# Designing a nanobody against Streptomyces GrpE

The target is the nucleotide exchange factor GrpE from Streptomyces.

Target sequence: MLTALLPVLDAVDRACEHEPITPGLKDITSTLETQLATLGMREVGEEGEKFDPTRHEAVTHHLDTTARHLTCTKVLRSGYRLGDRLLRPAYVEVTGPPPADGQPGPERTTGGRQPG

Starting nanobody, numbered sequentially along the chain: EVQLVESGGGVVQPGGSLRLSCAASGSTISGNLVAWYRQAPGKQRELVALISSGGRTNSADSVKGRFTISRVNAKDTVYLQMNSLRPEDTALYYCYMFEWLRGEDYMYWGQGTLVTVSS

The two are predicted to dock like this:
């Protein structure tokens, strides 16, 4: 099962965070990405992306007065899909607009309503 | 008309416990991102706890180990169990829900419930 490889991909991501990317590590990661893409496997989760609960799982939430919609501001763990099937969601931190005077309402998306 | 209604706030002595409830009308809490925020006088609103659409929970460091967020889908309600309360937990507590419906995102806030921790 390709899901058994997800911990290996997470270990590669951790290595890339903590070390300068050597030519060897770049070759390994590029080859792995190419082989997984051939199988139809694609990474999910990118900083700056609009939050999509069908692909992302928010594990924390922040407020920012400049935000217009819920945005993925940090990817804590990459998600993956195989074709159209989600193998796992990305774990993300999200940022959204604060309330306008704290009023609830069904039409209120607080400047953040976006087609997903 | 979706509304979030918080309840369960009150006055309690330090070390005491309270359980806050957040119920939705006009929509469901099941499967949606829900969070508790709080705002003390003169301070900015801060995240207290969050339960994801997938049921994962997270709490702010300042309350970790003392507050627990949970969801009971059969009651369409999210709870915040607050134990070992401290005076610095005194605040207006707000329920927040994010709903994604047919590609549209909706964000809802409750009116808040007041928690006062005083000796």
């Amino acid at each position: 099962m390709l899901t058994a490889l997800l911990p290996v991909l997470d270990a590669v991501d951790r290595a890339c965070e903590h070390e300068p990317i050597t030519p060897g590590l770049k070759d390994i990661t590029s080859t792995l990405e190419t082989q997984l893409a051939t199988l139809g496997m694609r990474e999910v989760g990118e900083e700056g992306e609009k939050f999509d609960p069908t692909r992302h799982e928010a594990v924390t939430h922040h407020l920012d007065t400049t935000a217009r919609h819920l945005t993925c501001t940090k990817v804590l763990r990459s998600g993956y899909r195989l074709g159209d099937r989600l193998l796992r969601p990305a774990y993300v931190e999200v940022t959204g607009p604060p309330p306008a005077d704290g009023q609830p309402g069904p039409e209120r998306t607080t400047g953040g309503r976006q087609p997903g | 008309e979706v509304q979030l209604v918080e309840s369960g706030g009150g006055v309690v002595q330090p070390g005491g416990s309270l359980r806050l409830s957040c119920a939705a009308s006009g929509s469901t809490i099941s499967g949606n991102l829900v969070a508790w925020y709080r705002q003390a006088p003169g301070k900015q609103r801060e995240l207290v706890a969050l339960i994801s659409s997938g049921g994962r929970t997270n709490s702010a460091d300042s309350v970790k180990g003392r507050f627990t967020i949970s969801r009971v889908n059969a009651k369409d309600t999210v709870y915040l169990q607050m134990n070992s309360l401290r005076p610095e937990d005194t605040a207006l507590y707000y329920c927040y829900m994010f709903e994604w419906l047919r590609g549209e995102d909706y964000m809802y806030w409750g009116q808040g419930t007041l928690v006062t921790v005083s000796s």

All structures and binding outcomes here are predictions, with no experiment behind them.

## CDR2 and the far end of CDR3

The first mutant pairs the nanobody swaps N58L and Y108E, and it is predicted to bind far worse than the starting design, which stays as the baseline. Originally, N58 in CDR2 hydrogen-bonds to the backbone of target V59, while Y108 in CDR3 rests against target P106. The mutant has no reliable docked arrangement, and the pair alone cannot show which swap is responsible.

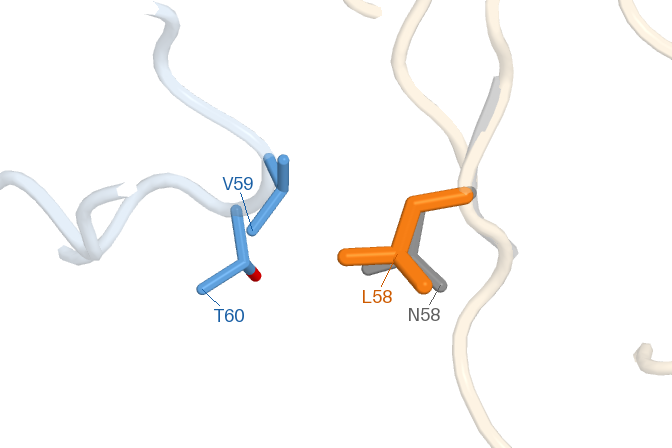
N58L is overlaid on the baseline pose near target V59 and T60, with the old side chain gray, the new one orange and target residues blue. The close-ups each come from a single predicted structure, whose polar contacts are dashed; the text follows the consensus of the predictions, so the two can differ.

N58V on its own is computed to be strongly unfavorable. Valine has no amide to reach the backbone of target V59, and the nanobody no longer settles into a dependable position. Backbone polar groups generally need a partner when buried, so covering one with hydrocarbon is a likely cost.

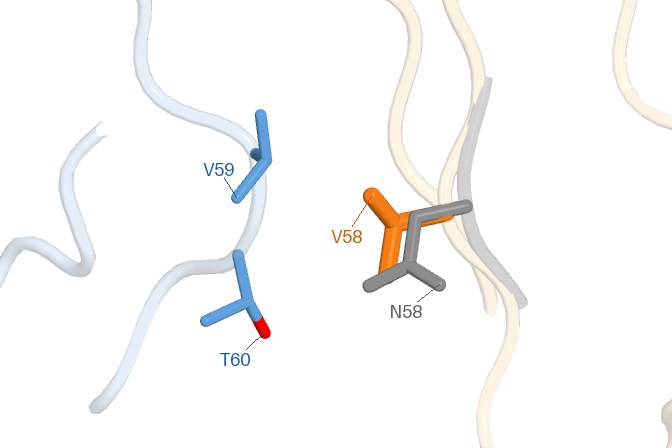
N58V is overlaid on the baseline pose beside target V59 and T60.

Combining G103L and Y106I in CDR3 is predicted to destabilize the complex severely. In the baseline, G103 just grazes target K50 and Y106 lies against target T109; the mutant cannot be placed with confidence. Losing glycine's flexibility or tyrosine's broad ring could each disturb the loop, but their effects are not separated here.

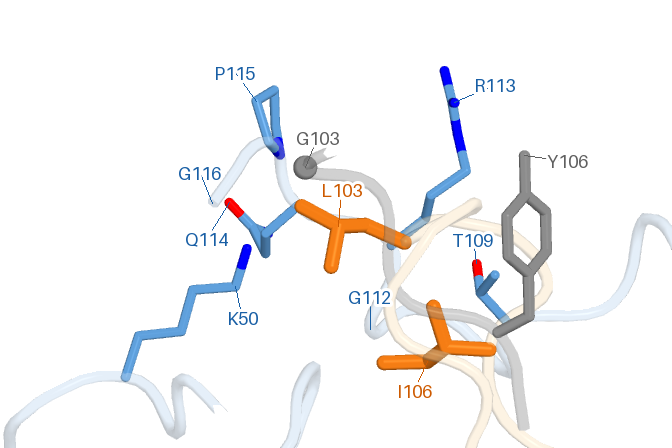
G103L and Y106I are overlaid on the baseline pose, with target K50, T109 and G112 through G116.

With Y108A alone, the nanobody is predicted to bind much worse. Alanine removes the ring that lies on target P106, and no trustworthy pose emerges. Aromatic rings pair well with proline, though the bulk at this position may also help hold CDR3 in shape.

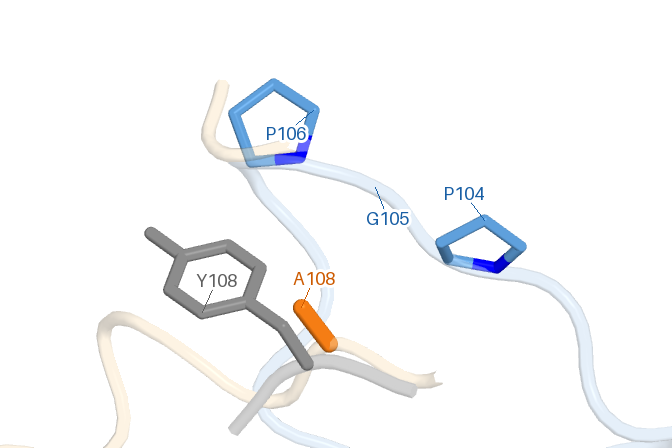
Y108A is overlaid on the baseline pose near target P104, G105 and P106.

## Around target F51, P53 and E57

F98Y in CDR3 is computed to be favorable, and this mutant becomes the baseline. Phenylalanine sits against target F51, P53 and L70, and tyrosine keeps F51 and L70. Elsewhere, binder M107 picks up target L70, while binder W100 loses target T54 and binder D105 loses its salt bridge to target K50. The added hydroxyl has no evident partner, so the contacts do not readily explain the gain.

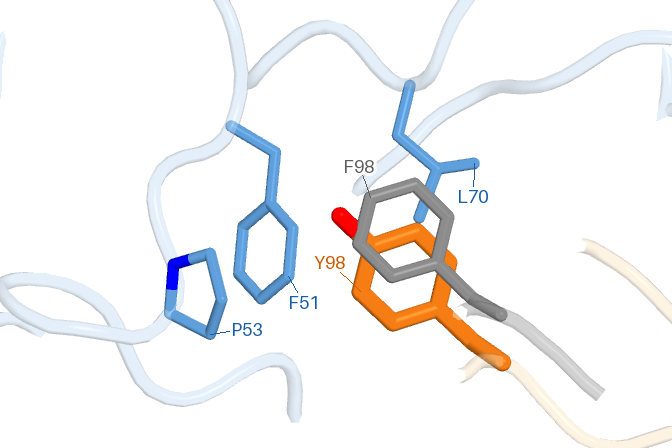
F98Y is shown with target F51, P53 and L70.

The CDR2 swap S53L is predicted to bind worse and is dropped. Serine only brushes target E57, whereas leucine reaches target P53. However, the hydrogen bonds from the binder's G54 backbone to target E57 and from binder N58 to target T60 disappear, as does binder M107's contact with target L70. The new packing probably comes at the price of nudging its neighbors out of place.

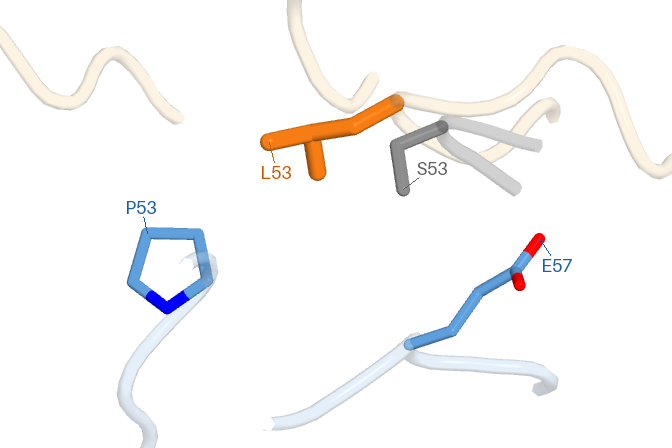
S53L is shown with target P53 and E57.

Back in CDR3, Y98L is predicted to destabilize the complex greatly. The tyrosine covers target F51 and L70, and with leucine there is no convincing binding mode. Since both phenylalanine and tyrosine are accommodated, this patch seems to need a large, flat ring, and hydrophobicity alone is probably insufficient.

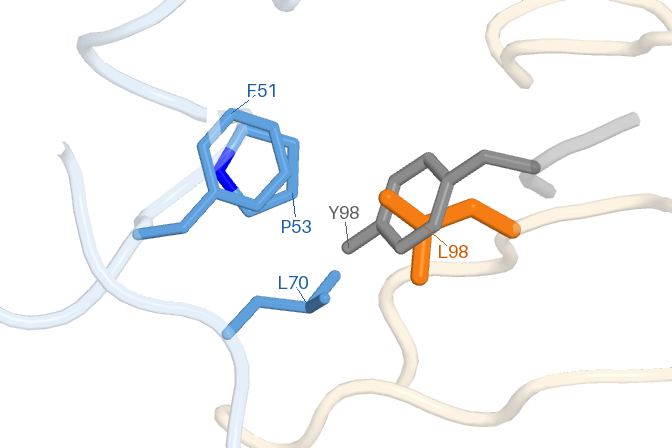
Y98L is shown with target F51, P53 and L70.

L33D in CDR1 is computed to be highly unfavorable. Leucine makes a nonpolar contact with target A58, and the aspartate mutant has no dependable pose. A carboxylate here would probably have to shed water next to a methyl group that offers nothing in return.

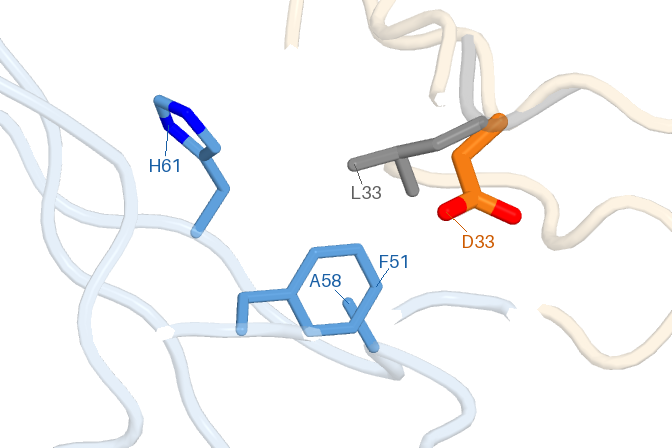
L33D is overlaid on the baseline pose among target F51, A58 and H61.

The S52R mutant is predicted to bind far worse. This CDR2 serine hydrogen-bonds to target E57 and fits against both E57 and V59, while arginine leaves the docking uncertain. A positive charge beside a glutamate looks attractive on paper, but the long side chain likely has no room where serine fits.

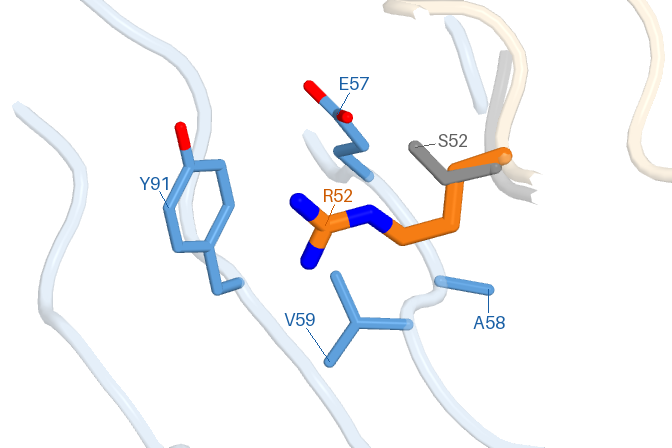
S52R is overlaid on the baseline pose with target E57, A58, V59 and Y91.

## Facing target H61

Y96I in CDR3 is computed to be very unfavorable. The tyrosine both hydrogen-bonds to target H61 and leans against it, and the isoleucine mutant cannot be positioned reliably. A shorter, branched hydrocarbon offers the histidine neither a hydroxyl nor a ring, which may account for the loss.

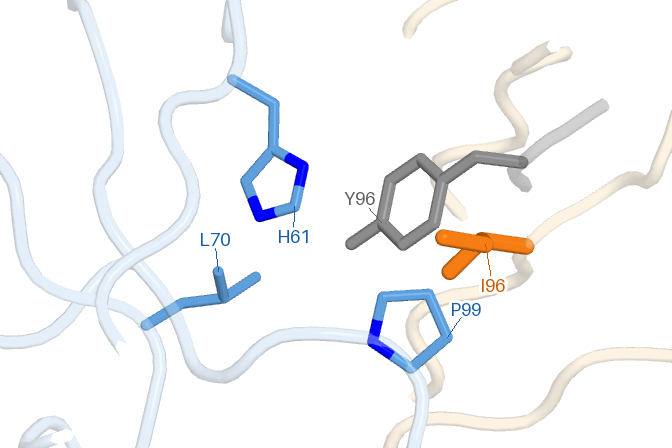
Y96I is shown with target H61, L70 and P99.

Together, Y96N and Y106K are predicted to destabilize the complex badly. Binder Y106 has no consistent target contact in this baseline, so suspicion falls on Y96 and its hold on target H61. Asparagine is polar but may be too short to substitute. With no credible pose, an effect of the lysine cannot be excluded.

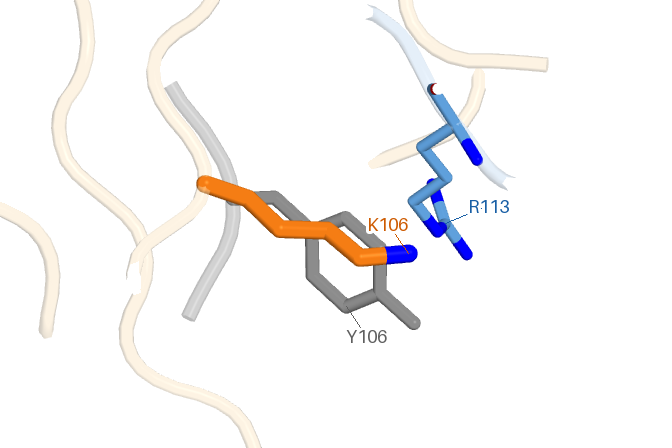
Y106K is overlaid on the baseline pose near target R113.

A mutant carrying G54A and Y96L is predicted to bind much worse. In the baseline, the G54 backbone hydrogen-bonds to target E57 and Y96 engages target H61; after the swaps, the docking is unresolved. Alanine could strain the CDR2 turn, and leucine's side chain cannot hydrogen-bond, so either may contribute. The baseline still carries only F98Y.

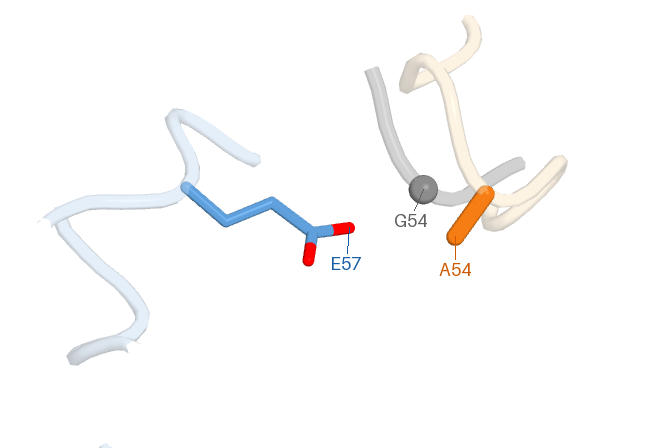
G54A is overlaid on the baseline pose beside target E57.

## The target's H69 loop and the strand around V59

D105E in CDR3 is predicted to stabilize the complex, and it joins F98Y in the baseline. The aspartate has no persistent target contact at this stage, whereas glutamate lies against target H69. Because the charge is unchanged, the likely benefit is the reach provided by an extra methylene group.

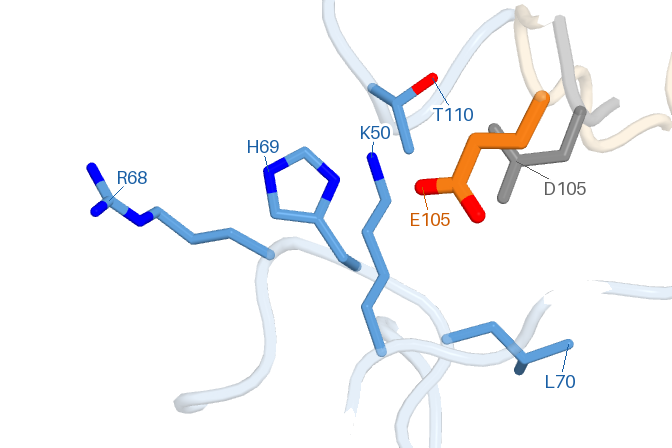
D105E is shown with target K50, R68, H69, L70 and T110.

N58L, now as a single swap, is computed to be strongly unfavorable. Here the asparagine hydrogen-bonds to target T60 as well as the V59 backbone, and leucine yields no reliable pose. Leucine is close to asparagine in shape, so this result and the valine mutant both point to the polar amide as the important feature.

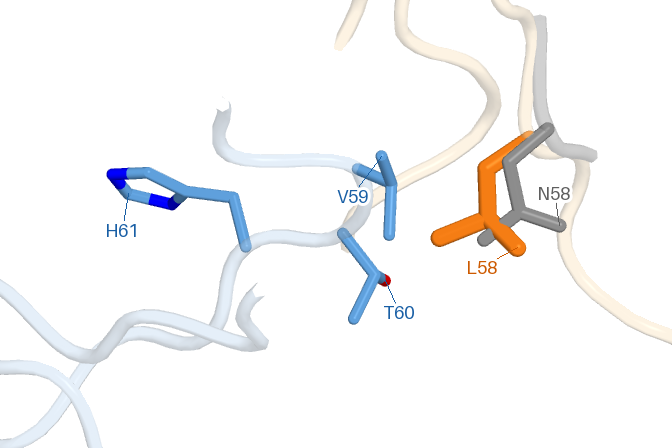
N58L is overlaid on the baseline pose along target V59, T60 and H61.

## The tips of CDR3 and CDR2

L101R is predicted to leave binding about the same, so the baseline keeps leucine. Neither side chain holds a lasting contact with the target, although the nanobody's pose shifts. Tolerance of such a large chemical change suggests that this CDR3 position mostly faces solvent.

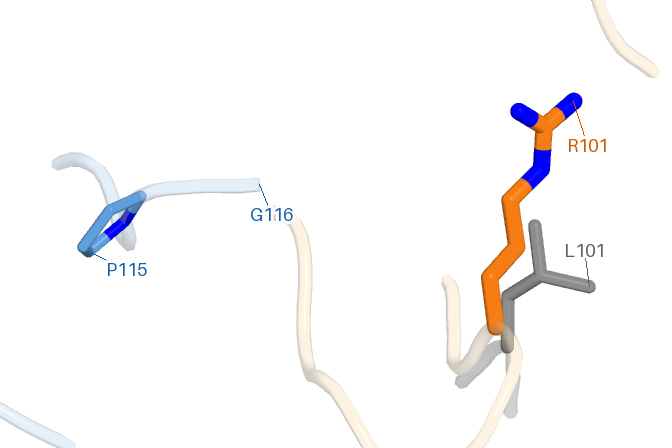
L101R is shown with target P115 and G116.

The CDR2 pair S53N and G55D is predicted to bind better, and both swaps enter the baseline. Where serine only skims target E57, N53 packs against it and hydrogen-bonds to the backbone of target H56 and A58. Binder D55 remains as marginal to E57 as the glycine, and the binder's G54 backbone loses its bond to that glutamate. The new amide contacts are a plausible source of the gain, but neither swap is tested alone.

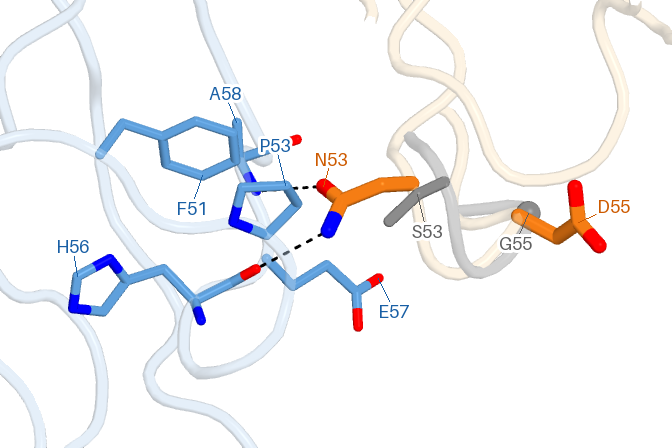
S53N and G55D are shown with target F51, P53, H56, E57 and A58.

## Near target P106, H61 and Y91

Y108L is computed to be roughly neutral and is not kept. In this baseline the tyrosine has no stable target contact, and leucine only grazes target P106. The contrast with Y108A could mean that leucine retains enough bulk, or that the position matters less after the intervening swaps.

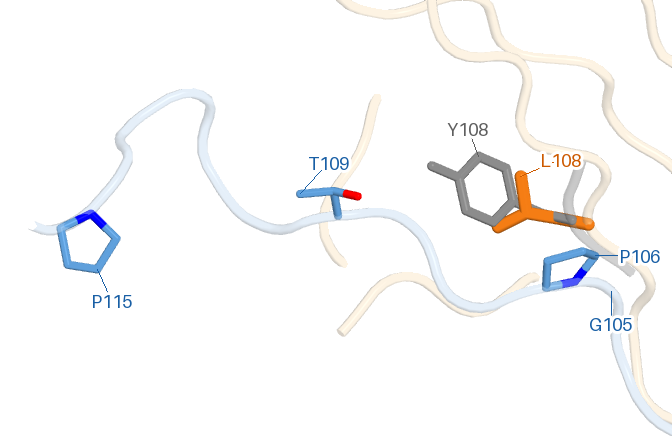
Y108L is shown with target G105, P106, T109 and P115.

Y96T is predicted to destabilize the complex, so tyrosine stays. Threonine does not maintain the contact with target H61. Binder Y98 takes over the hydrogen bond and packing there, but gives up target F51 and P53, while binder E105 loses a hydrogen bond to target H69 and gains packing on L70. It looks as though one tyrosine cannot cover both sites, although this partial rescue may explain why the penalty is milder than for Y96I.

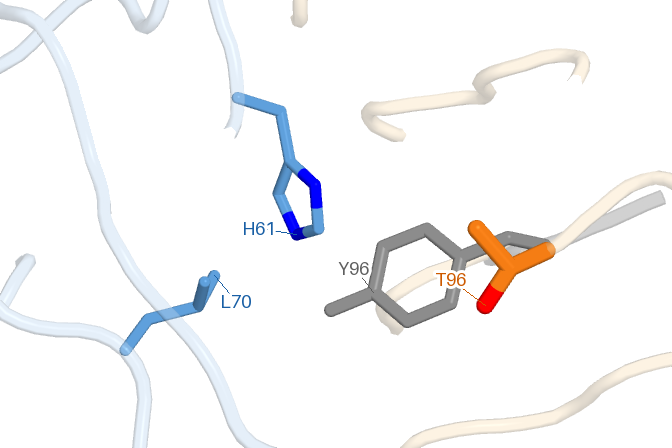
Y96T is shown with target H61 and L70.

With R56L in CDR2, the nanobody is predicted to bind about as well as the baseline, which keeps arginine. R56 forms a salt bridge with target E57 and both hydrogen-bonds to and rests on target Y91. Leucine instead packs against target V59 and Y91, the binder's G54 backbone regains its bond to E57, and binder Y94 meets target P104. These gains appear to offset the lost polar contacts.

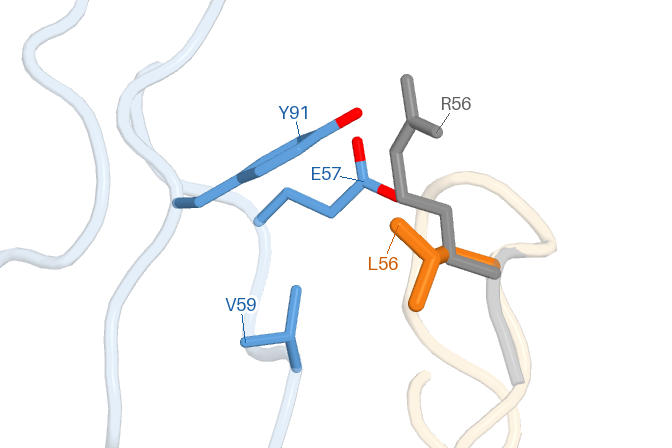
R56L is shown with target E57, V59 and Y91.

## The whole interface

The best design overall carries S53N, G55D, F98Y and D105E. It is predicted to bind far better than the starting nanobody, and its interface is modelled with confidence.

Final nanobody: EVQLVESGGGVVQPGGSLRLSCAASGSTISGNLVAWYRQAPGKQRELVALISNGDRTNSADSVKGRFTISRVNAKDTVYLQMNSLRPEDTALYYCYMYEWLRGEEYMYWGQGTLVTVSS

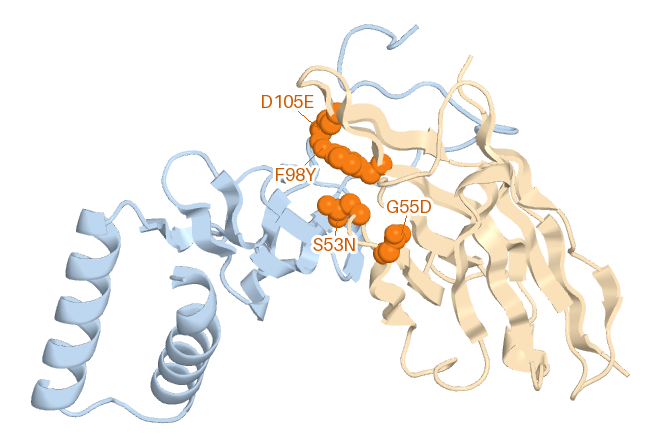
The whole final complex is shown with the target pale blue, the binder pale orange and the side chains that differ from the start as orange spheres.

Along target H56 to T60, the predictions favor compact polar side chains in CDR2. Binder S52 bonds to target E57, while the amides of binder N53 (introduced alongside D55) and N58 satisfy the target's backbone. Next to them, binder L33 and L50 supply nonpolar packing.

In CDR3, the predictions favor tyrosine at 96 for target H61 and an aromatic ring at 98, preferably tyrosine, for target F51, P53 and L70. Glutamate is preferred to aspartate at 105, where it ends up hydrogen-bonding to target H69 and the L70 backbone. Binder W100 and M107, along with framework Y37, R45 and W109, complete the modelled interface, though none is varied here.

There is some computed freedom at binder positions 56, 101 and 108, where R56L, L101R and Y108L change little. The predictions argue against aliphatic replacements for N58, leucine at 53, a bulky charged residue at 52, an acid at 33, and removing the ring at either 96 or 98. Cutting 108 down to alanine and combining G103L with Y106I are also best avoided, judging by their computed cost in the starting design.